Interviewer: The target is MBF1, a transcription factor from Gammaproteobacteria: MEISERIKFMRTFKGWSQDEMAAKLHMAVSGYAKIERGETDIPFSRLKQIANTFEMELSHLIGLNEKNVFNVTGNRDTHDNSSTINVYPCQAAKFQHENEKLHFIIEQKDKEMALLQQQNIDLREVISLLKKEE

The starting design is a 69-residue minibinder: NMLLMMARRAIRRLRRAGPEERWDALEEFMQITDAFLEWYRRTGDEDALREFMSLFREFRSIWRMKFGN

Predicted structure:
């Protein structure tokens, strides 16, 4: 099982969208999506950050029993684009602000809808994981 | 289906697991998931897929209950 597939499994297991995961890693969503597709090498520092985000040991993320990360042959990709991640939060904050103005009108329905939406998101991500592209 | 039986075994393993043993159960379930998805791609068995999705949700629910998100 490739590391990209392990990362996708863990994100889906935690119930996080790719957008949420990219935000947690301070990177662009498109850059994160490439990681899950196995289209880019993952720097060792990024791999540690991913493991920390899942609140798990790096050895568990990569599937080692007694060995730690030094069995990974080191960071091969020094030209990753994760430094471009800051654009997304500004747009999300503006839309969130407008939703907050409506907050008091739909408060009771929002709580029920949020529960149902979270259940729906969980189901969609499980289906996406199980079906695999193609 | 053997993969579904193995998934149920991994769920039972998780139910008995302490904090350190949860990772062994997770690894087992992850490997079974990978094998199931490969099998599903070849067979297209939608009934088996729905059952596996139920087991996946059950495993995650137990994990969240015992160890947090």
């Amino acid at each position: 099982m490739e590391i990209s597939e392990r990362i996708k499994f863990m994100r889906t297991f935690k119930g996080w969208s790719q957008d949420e995961m990219a935000a947690k890693l301070h990177m662009a969503v498109s850059g994160y999506a490439k990681i899950e597709r196995g289209e880019t090498d993952i720097p060792f520092s990024r791999l540690k950050q991913i493991a920390n985000t899942f609140e798990m040991e790096l050895s568990h993320l990569i599937g080692l029993n007694e060995k730690n990360v030094f069995n990974v042959t080191g960071n091969r990709d020094t030209h990753d684009n994760s430094s471009t991640i800051n654009v997304y939060p500004c747009q999300a904050a503006k839309f969130q602000h407008e939703n907050e103005k409506l907050h008091f009108i739909i408060e009771q329905k929002d709580k029920e809808m949020a529960l149902l939406q979270q259940q729906n998101i969980d189901l969609r991500e499980v289906i996406s994981l199980l079906k695999k592209e193609e | 289906n053997m993969l579904l039986m193995m998934a149920r075994r991994a769920i039972r393993r998780l139910r008995r697991a302490g904090p350190e043993e949860r990772w062994d159960a997770l690894e087992e379930f992850m490997q079974i998931t990978d094998a199931f998805l490969e099998w599903y791609r070849r067979t297209g068995d939608e009934d088996a897929l729905r059952e596996f999705m139920s087991l996946f949700r059950e495993f995650r629910s137990i994990w969240r209950m015992k160890f947090g998100n």

How does it sit?

Designer: All structures and binding outcomes here come from computation, not measurement. The binder's second and third helices lie against the target's first helix. Binder L26, F29, M30, T33 and F56 surround target F9, while L26, F56, F59, R60 and W63 cover target F13. Binder E27 forms a salt bridge with target R6, and D34 sits near the like-charged target E5.

Interviewer: Are F29P, M30V and L49A likely to make the binder stickier?

Designer: No, likely far less sticky. Binder F29 and M30 both rest on target F9, whereas L49 has no steady contact, and the variant has no reliable pose. Proline disrupts helices, but the three effects can't be separated.

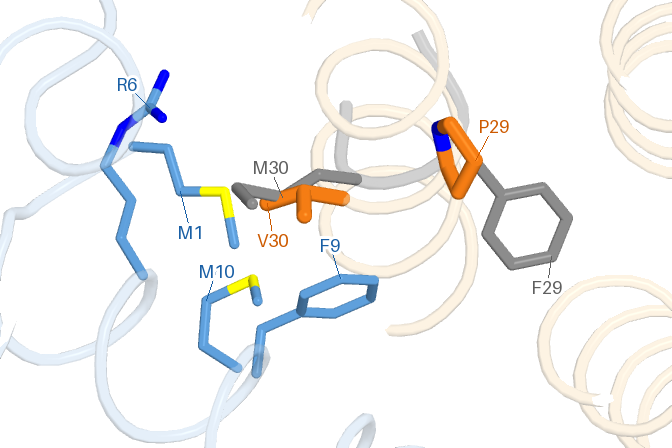
Binder M30V and F29P near target M1, R6, F9 and M10, with old side chains gray, new ones orange and target residues blue. Throughout, dashed lines are the polar contacts of just the one model drawn; the text counts only contacts that most of the models share.

Interviewer: How do L26Q and R60H affect the thermodynamic favourability of binding?

Designer: It is predicted to fall steeply. Binder L26 nestles among target F9, M10 and F13, and R60 hydrogen-bonds to the backbone of target T12. No dependable pose emerges, perhaps because glutamine is too polar or histidine too short.

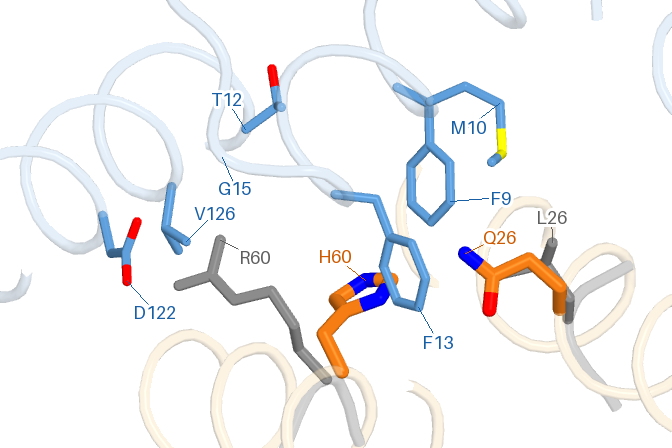
Binder L26Q and R60H near target F9, M10, T12 and F13.

Interviewer: Do F56Y, R64Y and N69D increase binding, decrease it or leave it unchanged?

Designer: They greatly decrease predicted binding, and the placement becomes uncertain. Binder F56 contacts target F9, T12 and F13, while R64 and N69 hydrogen-bond with target K14, so several anchors change at once.

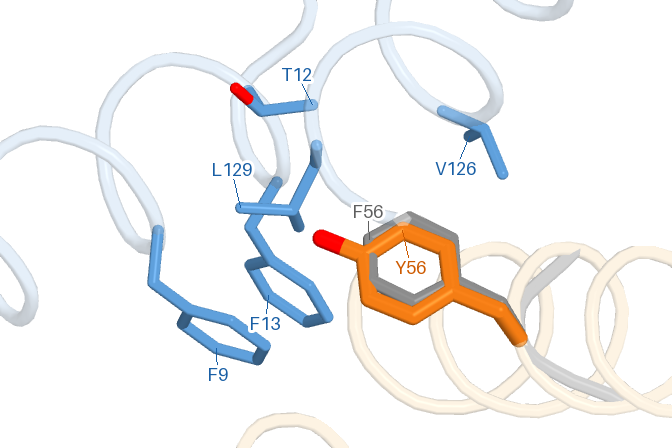
Binder F56Y near target F9, T12 and F13.

Interviewer: Is F29Q by itself likely to give a stickier design?

Designer: No, likely much less sticky, with no convincing pose. A polar amide replaces the ring lying against target F9, which suggests that this spot needs a hydrophobic partner.

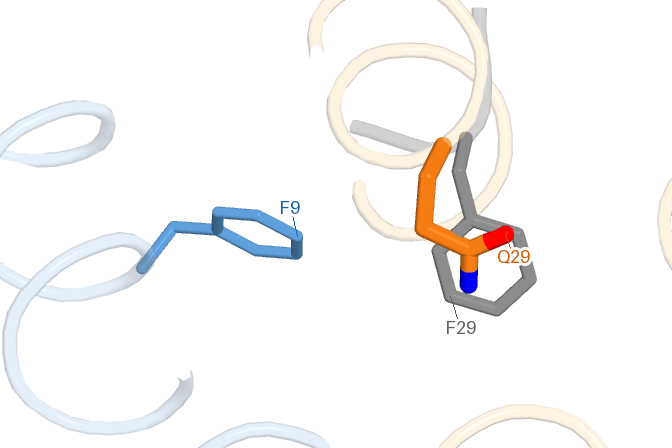
Binder F29Q near target F9.

Interviewer: What does R60I do to the favourability of binding?

Designer: It drops sharply in the prediction, and the pose is unresolved. Arginine can lay its long stem on target F13 while its tip reaches the T12 backbone. Isoleucine has neither that reach nor a side-chain hydrogen-bond donor, which may explain the loss.

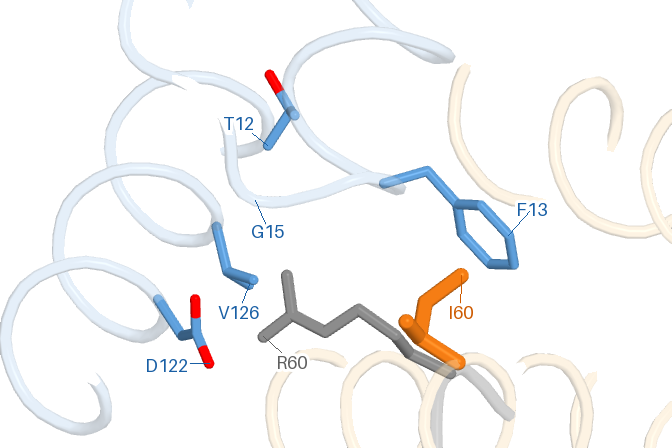
Binder R60I near target T12 and F13.

Interviewer: How would you classify F29I, R41E and R60T?

Designer: As a large decrease in predicted binding, without a trustworthy pose. Binder R41 has no steady contact, but the others shorten side chains touching target F9 and F13. Either could be responsible.

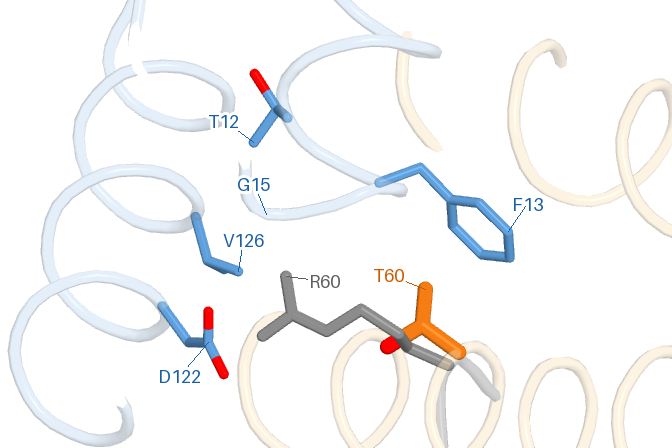
Binder R60T near target T12 and F13.

Interviewer: Should F52M with F56Y make it stickier?

Designer: No, likely less sticky, and the docking is doubtful. Binder F52 has no steady hold on the target. Tyrosine at 56 may bring an unwelcome hydroxyl between target F9 and F13, though it never appears alone.

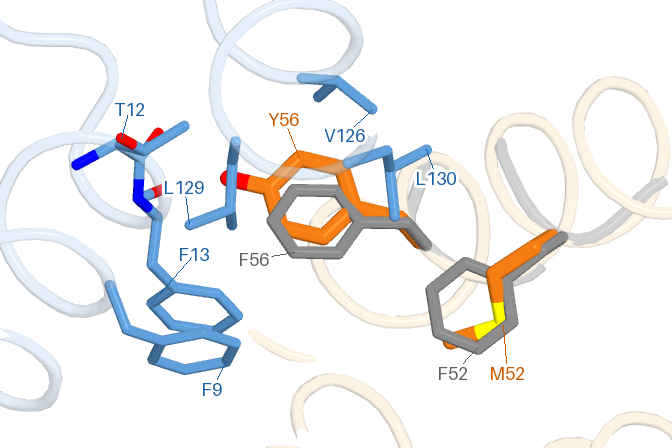
Binder F56Y and F52M near target F9, T12 and F13.

Interviewer: How does favourability respond to E27F, R41K and R60L?

Designer: It is computed to go far down, with no settled pose. Phenylalanine cannot keep the salt bridge to target R6, and leucine cannot hydrogen-bond to target T12 as arginine does. Both are plausible costs.

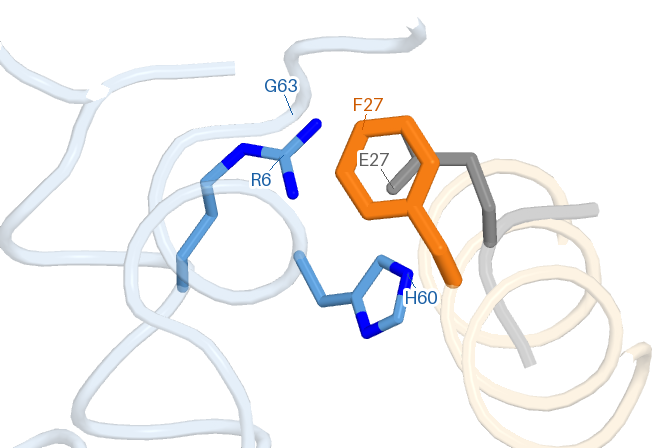
Binder E27F near target R6 and H60.

Interviewer: Where would you place E27F, F59W and R64L?

Designer: Predicted binding is strongly decreased, and the pose is again unclear. The design removes the side chains that bond to target R6 and K14 and enlarges a ring beside target F13. The starting design remains the running best.

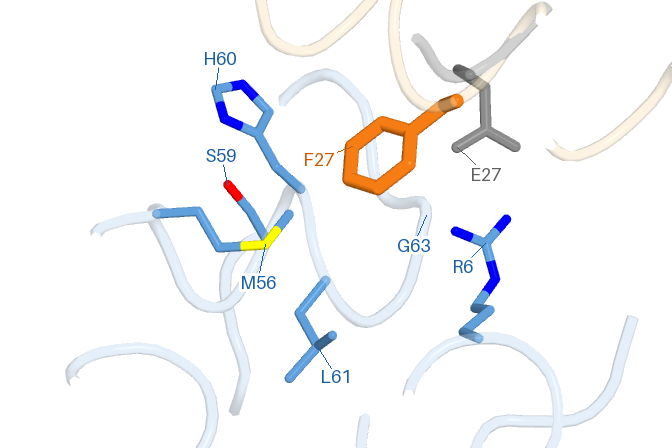
Binder E27F near target R6, M56 and H60.

Interviewer: Is L37Y likely to add stickiness?

Designer: Yes, likely stickier, and it becomes the running best. The leucine has no steady contact, but in a shifted pose the tyrosine reaches target R124 and I127. That added surface seems to outweigh losing binder R60's hydrogen bond to target T12, so that bond alone may not explain arginine's value.

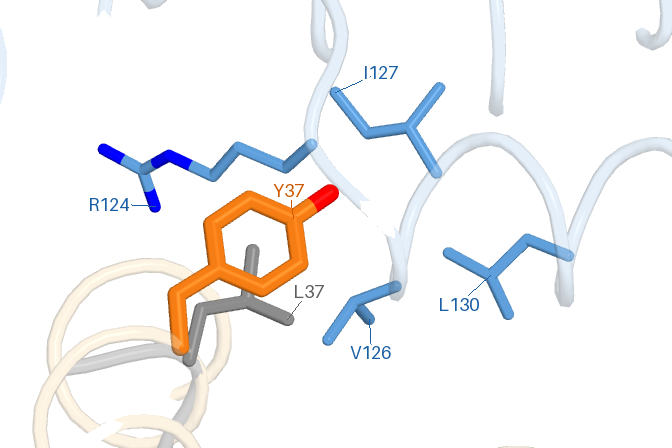
Binder L37Y near target R124 and I127.

Interviewer: With that kept, how do D24E, D34I and E38R affect favourability?

Designer: It is predicted to rise, so all three carry forward. Binder I34 lies against target M1 and E5 without the aspartate's repelling charge, and R38 gains a salt bridge to E5. Binder E24 stays out of steady contact. The pose also moves, bringing binder L3 and M6 onto target F70 and Q31 onto target M1. Better charge matching is a reasonable explanation, but no substitution is isolated.

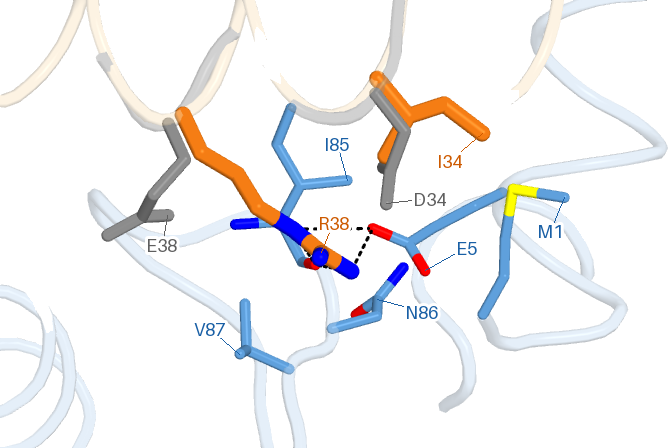
Binder D34I and E38R near target M1 and E5.

Interviewer: How do you classify Q31N, R41K and F59W?

Designer: Binding is modelled as greatly decreased, with no credible pose. In the running best, binder Q31 touches target M1, V69 and F70 and hydrogen-bonds to the K67 and V69 backbone. Asparagine may fall short, or tryptophan may crowd target F13.

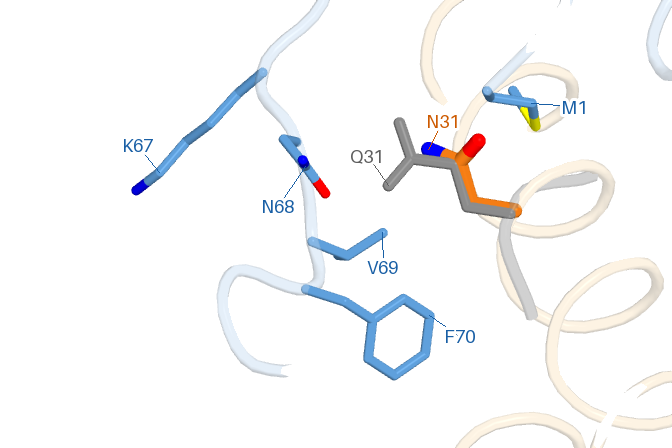
Binder Q31N near target M1, K67, V69 and F70.

Interviewer: Are T33S and L49R likely to make it stickier?

Designer: Yes, likely stickier, giving a new running best. Serine touches target F9 just as threonine does, and neither residue at binder position 49 makes steady contact. The pose shifts, but the contacts don't explain the gain.

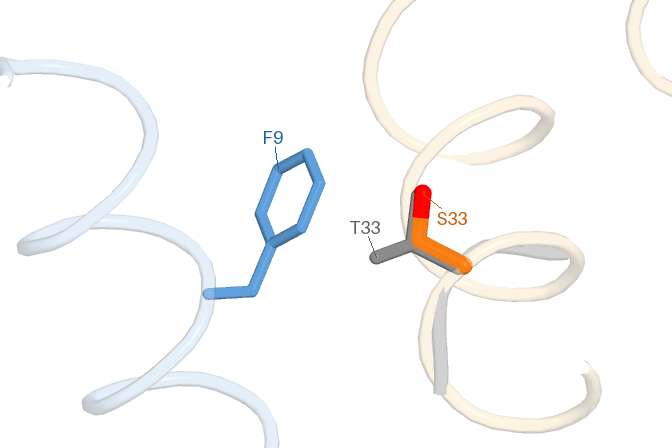
Binder T33S near target F9.

Interviewer: What happens to favourability with E28K, R38K and R64K?

Designer: It goes down in the prediction. Binder K38 preserves the salt bridge to target E5, but K28 loses the contact with target V69, and K64 loses the hydrogen bond to target K14. Contacts with target F70 and E66 also vanish as the pose moves, so the cost may be spread out.

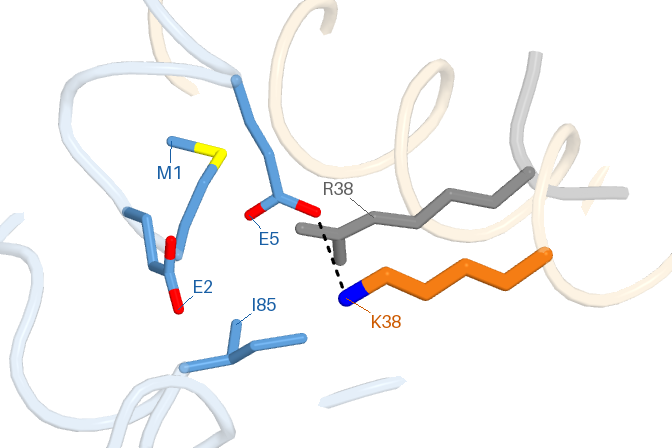
Binder R38K near target M1, E2 and E5.

Interviewer: Increased, decreased or unchanged for Y37S, R57Y and W63Y?

Designer: Predicted binding is increased, and this becomes the running best. By now binder Y37 only grazes target K8, so serine gives up little. Position 57 makes no steady contact either way. Binder Y63 keeps a ring on target F13, and N69 regains its backbone hydrogen bond to target K14. The smaller ring may fit better, but the credit can't be assigned.

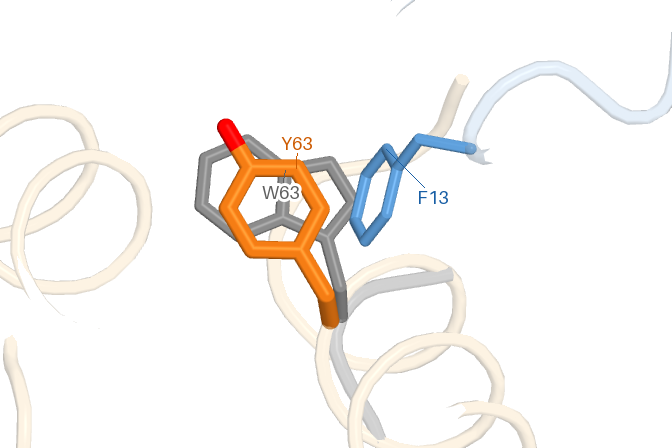
Binder W63Y near target F13.

Interviewer: Would I34F be stickier?

Designer: No, likely less sticky. Isoleucine contacts target M1, E5 and R6, whereas phenylalanine trades M1 for F9. The binder shifts, losing Q31's contact with target M1 and R38's salt bridge to target E5. The ring seems to fit poorly here.

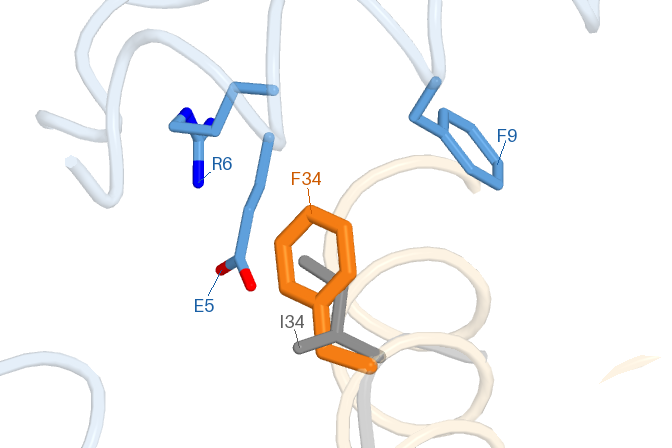
Binder I34F near target E5, R6 and F9.

Interviewer: How is favourability affected by L26G, Y63F and N69D?

Designer: It is expected to plunge, and no pose is well supported. Glycine removes the side chain spanning target F9, M10 and F13, and tends to loosen helices. It is my main suspect, although the other substitutions also sit at contacts, with target F13 and K14.

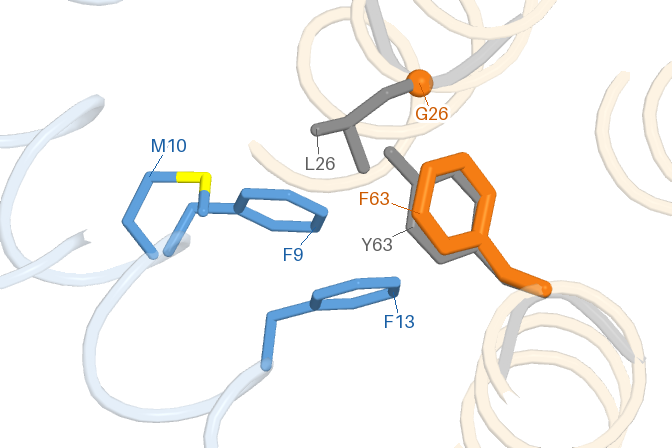
Binder L26G and Y63F near target F9, M10 and F13.

Interviewer: What is your classification of I34M?

Designer: A large predicted decrease. The pose shifts, and methionine holds only target E5, letting go of M1 and R6. Alongside I34F, this suggests that isoleucine's compact, branched shape matters beyond hydrophobicity.

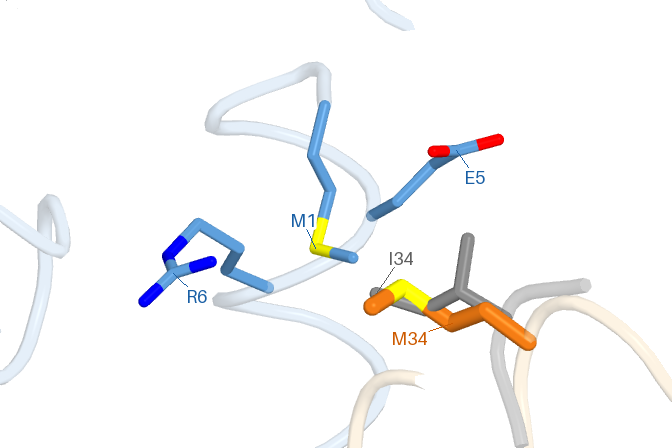
Binder I34M near target M1, E5 and R6.

Interviewer: Are F29T, T43Q and R60M likely to increase stickiness?

Designer: No, the design is likely far less sticky. In the altered pose, binder T29 hardly reaches target F9. Binder M60 still lies on target F13 but cannot hydrogen-bond to the T12 backbone, and position 43 remains without steady contact. The first and last changes probably matter most.

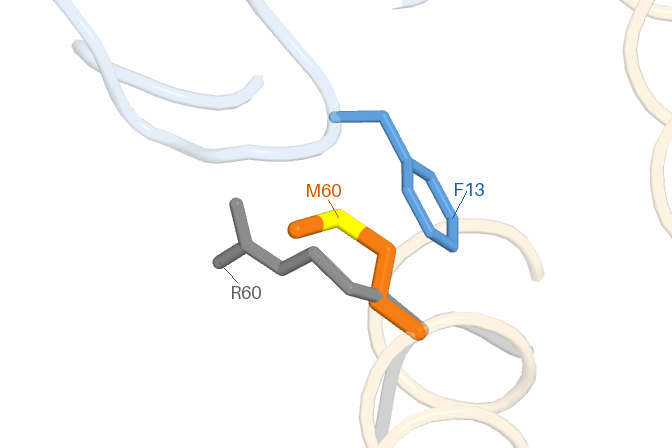
Binder R60M near target F13.

Interviewer: Which design is best overall?

Designer: The one reached with Y37S, R57Y and W63Y: NMLLMMARRAIRRLRRAGPEERWEALEEFMQISIAFSRWYRRTGDEDARREFMSLFYEFRSIYRMKFGN

Relative to the start, it carries D24E, T33S, D34I, L37S, E38R, L49R, R57Y and W63Y. Its predicted binding is far better, and its interface is modelled with confidence.

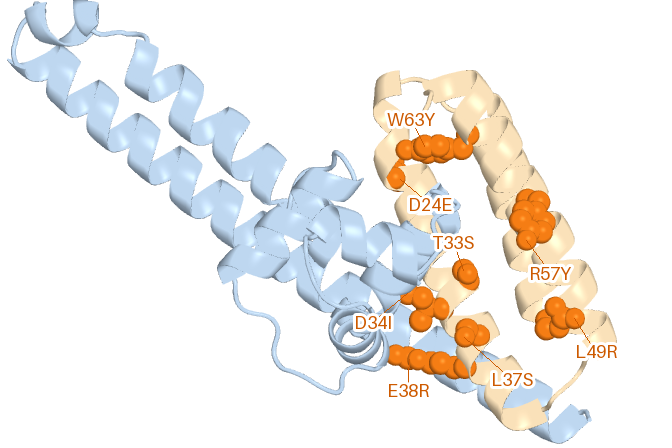
The final complex, with the target pale blue, the binder pale orange and side chains that differ from the start as orange spheres.

Interviewer: What does this target want from a binder?

Designer: The predictions favor a largely hydrophobic cover for target F9, M10 and F13, built from binder L26, F29, M30, F56, F59 and Y63, with a small residue at 33. Binder W23 extends the cover to target M56 and H60. Near target M1 and E5, they favor a branched isoleucine at binder 34 and a positive charge at 38. Around the rim, they favor binder E27 against target R6, and long arginines at 60 and 64 reaching the target's T12 and K14 backbone.

They disfavor glutamine at binder 29, isoleucine at 60, and phenylalanine or methionine at 34. Acidic residues facing target E5, and polar or tiny replacements for binder L26, also look best avoided, though that evidence comes only from combined substitutions.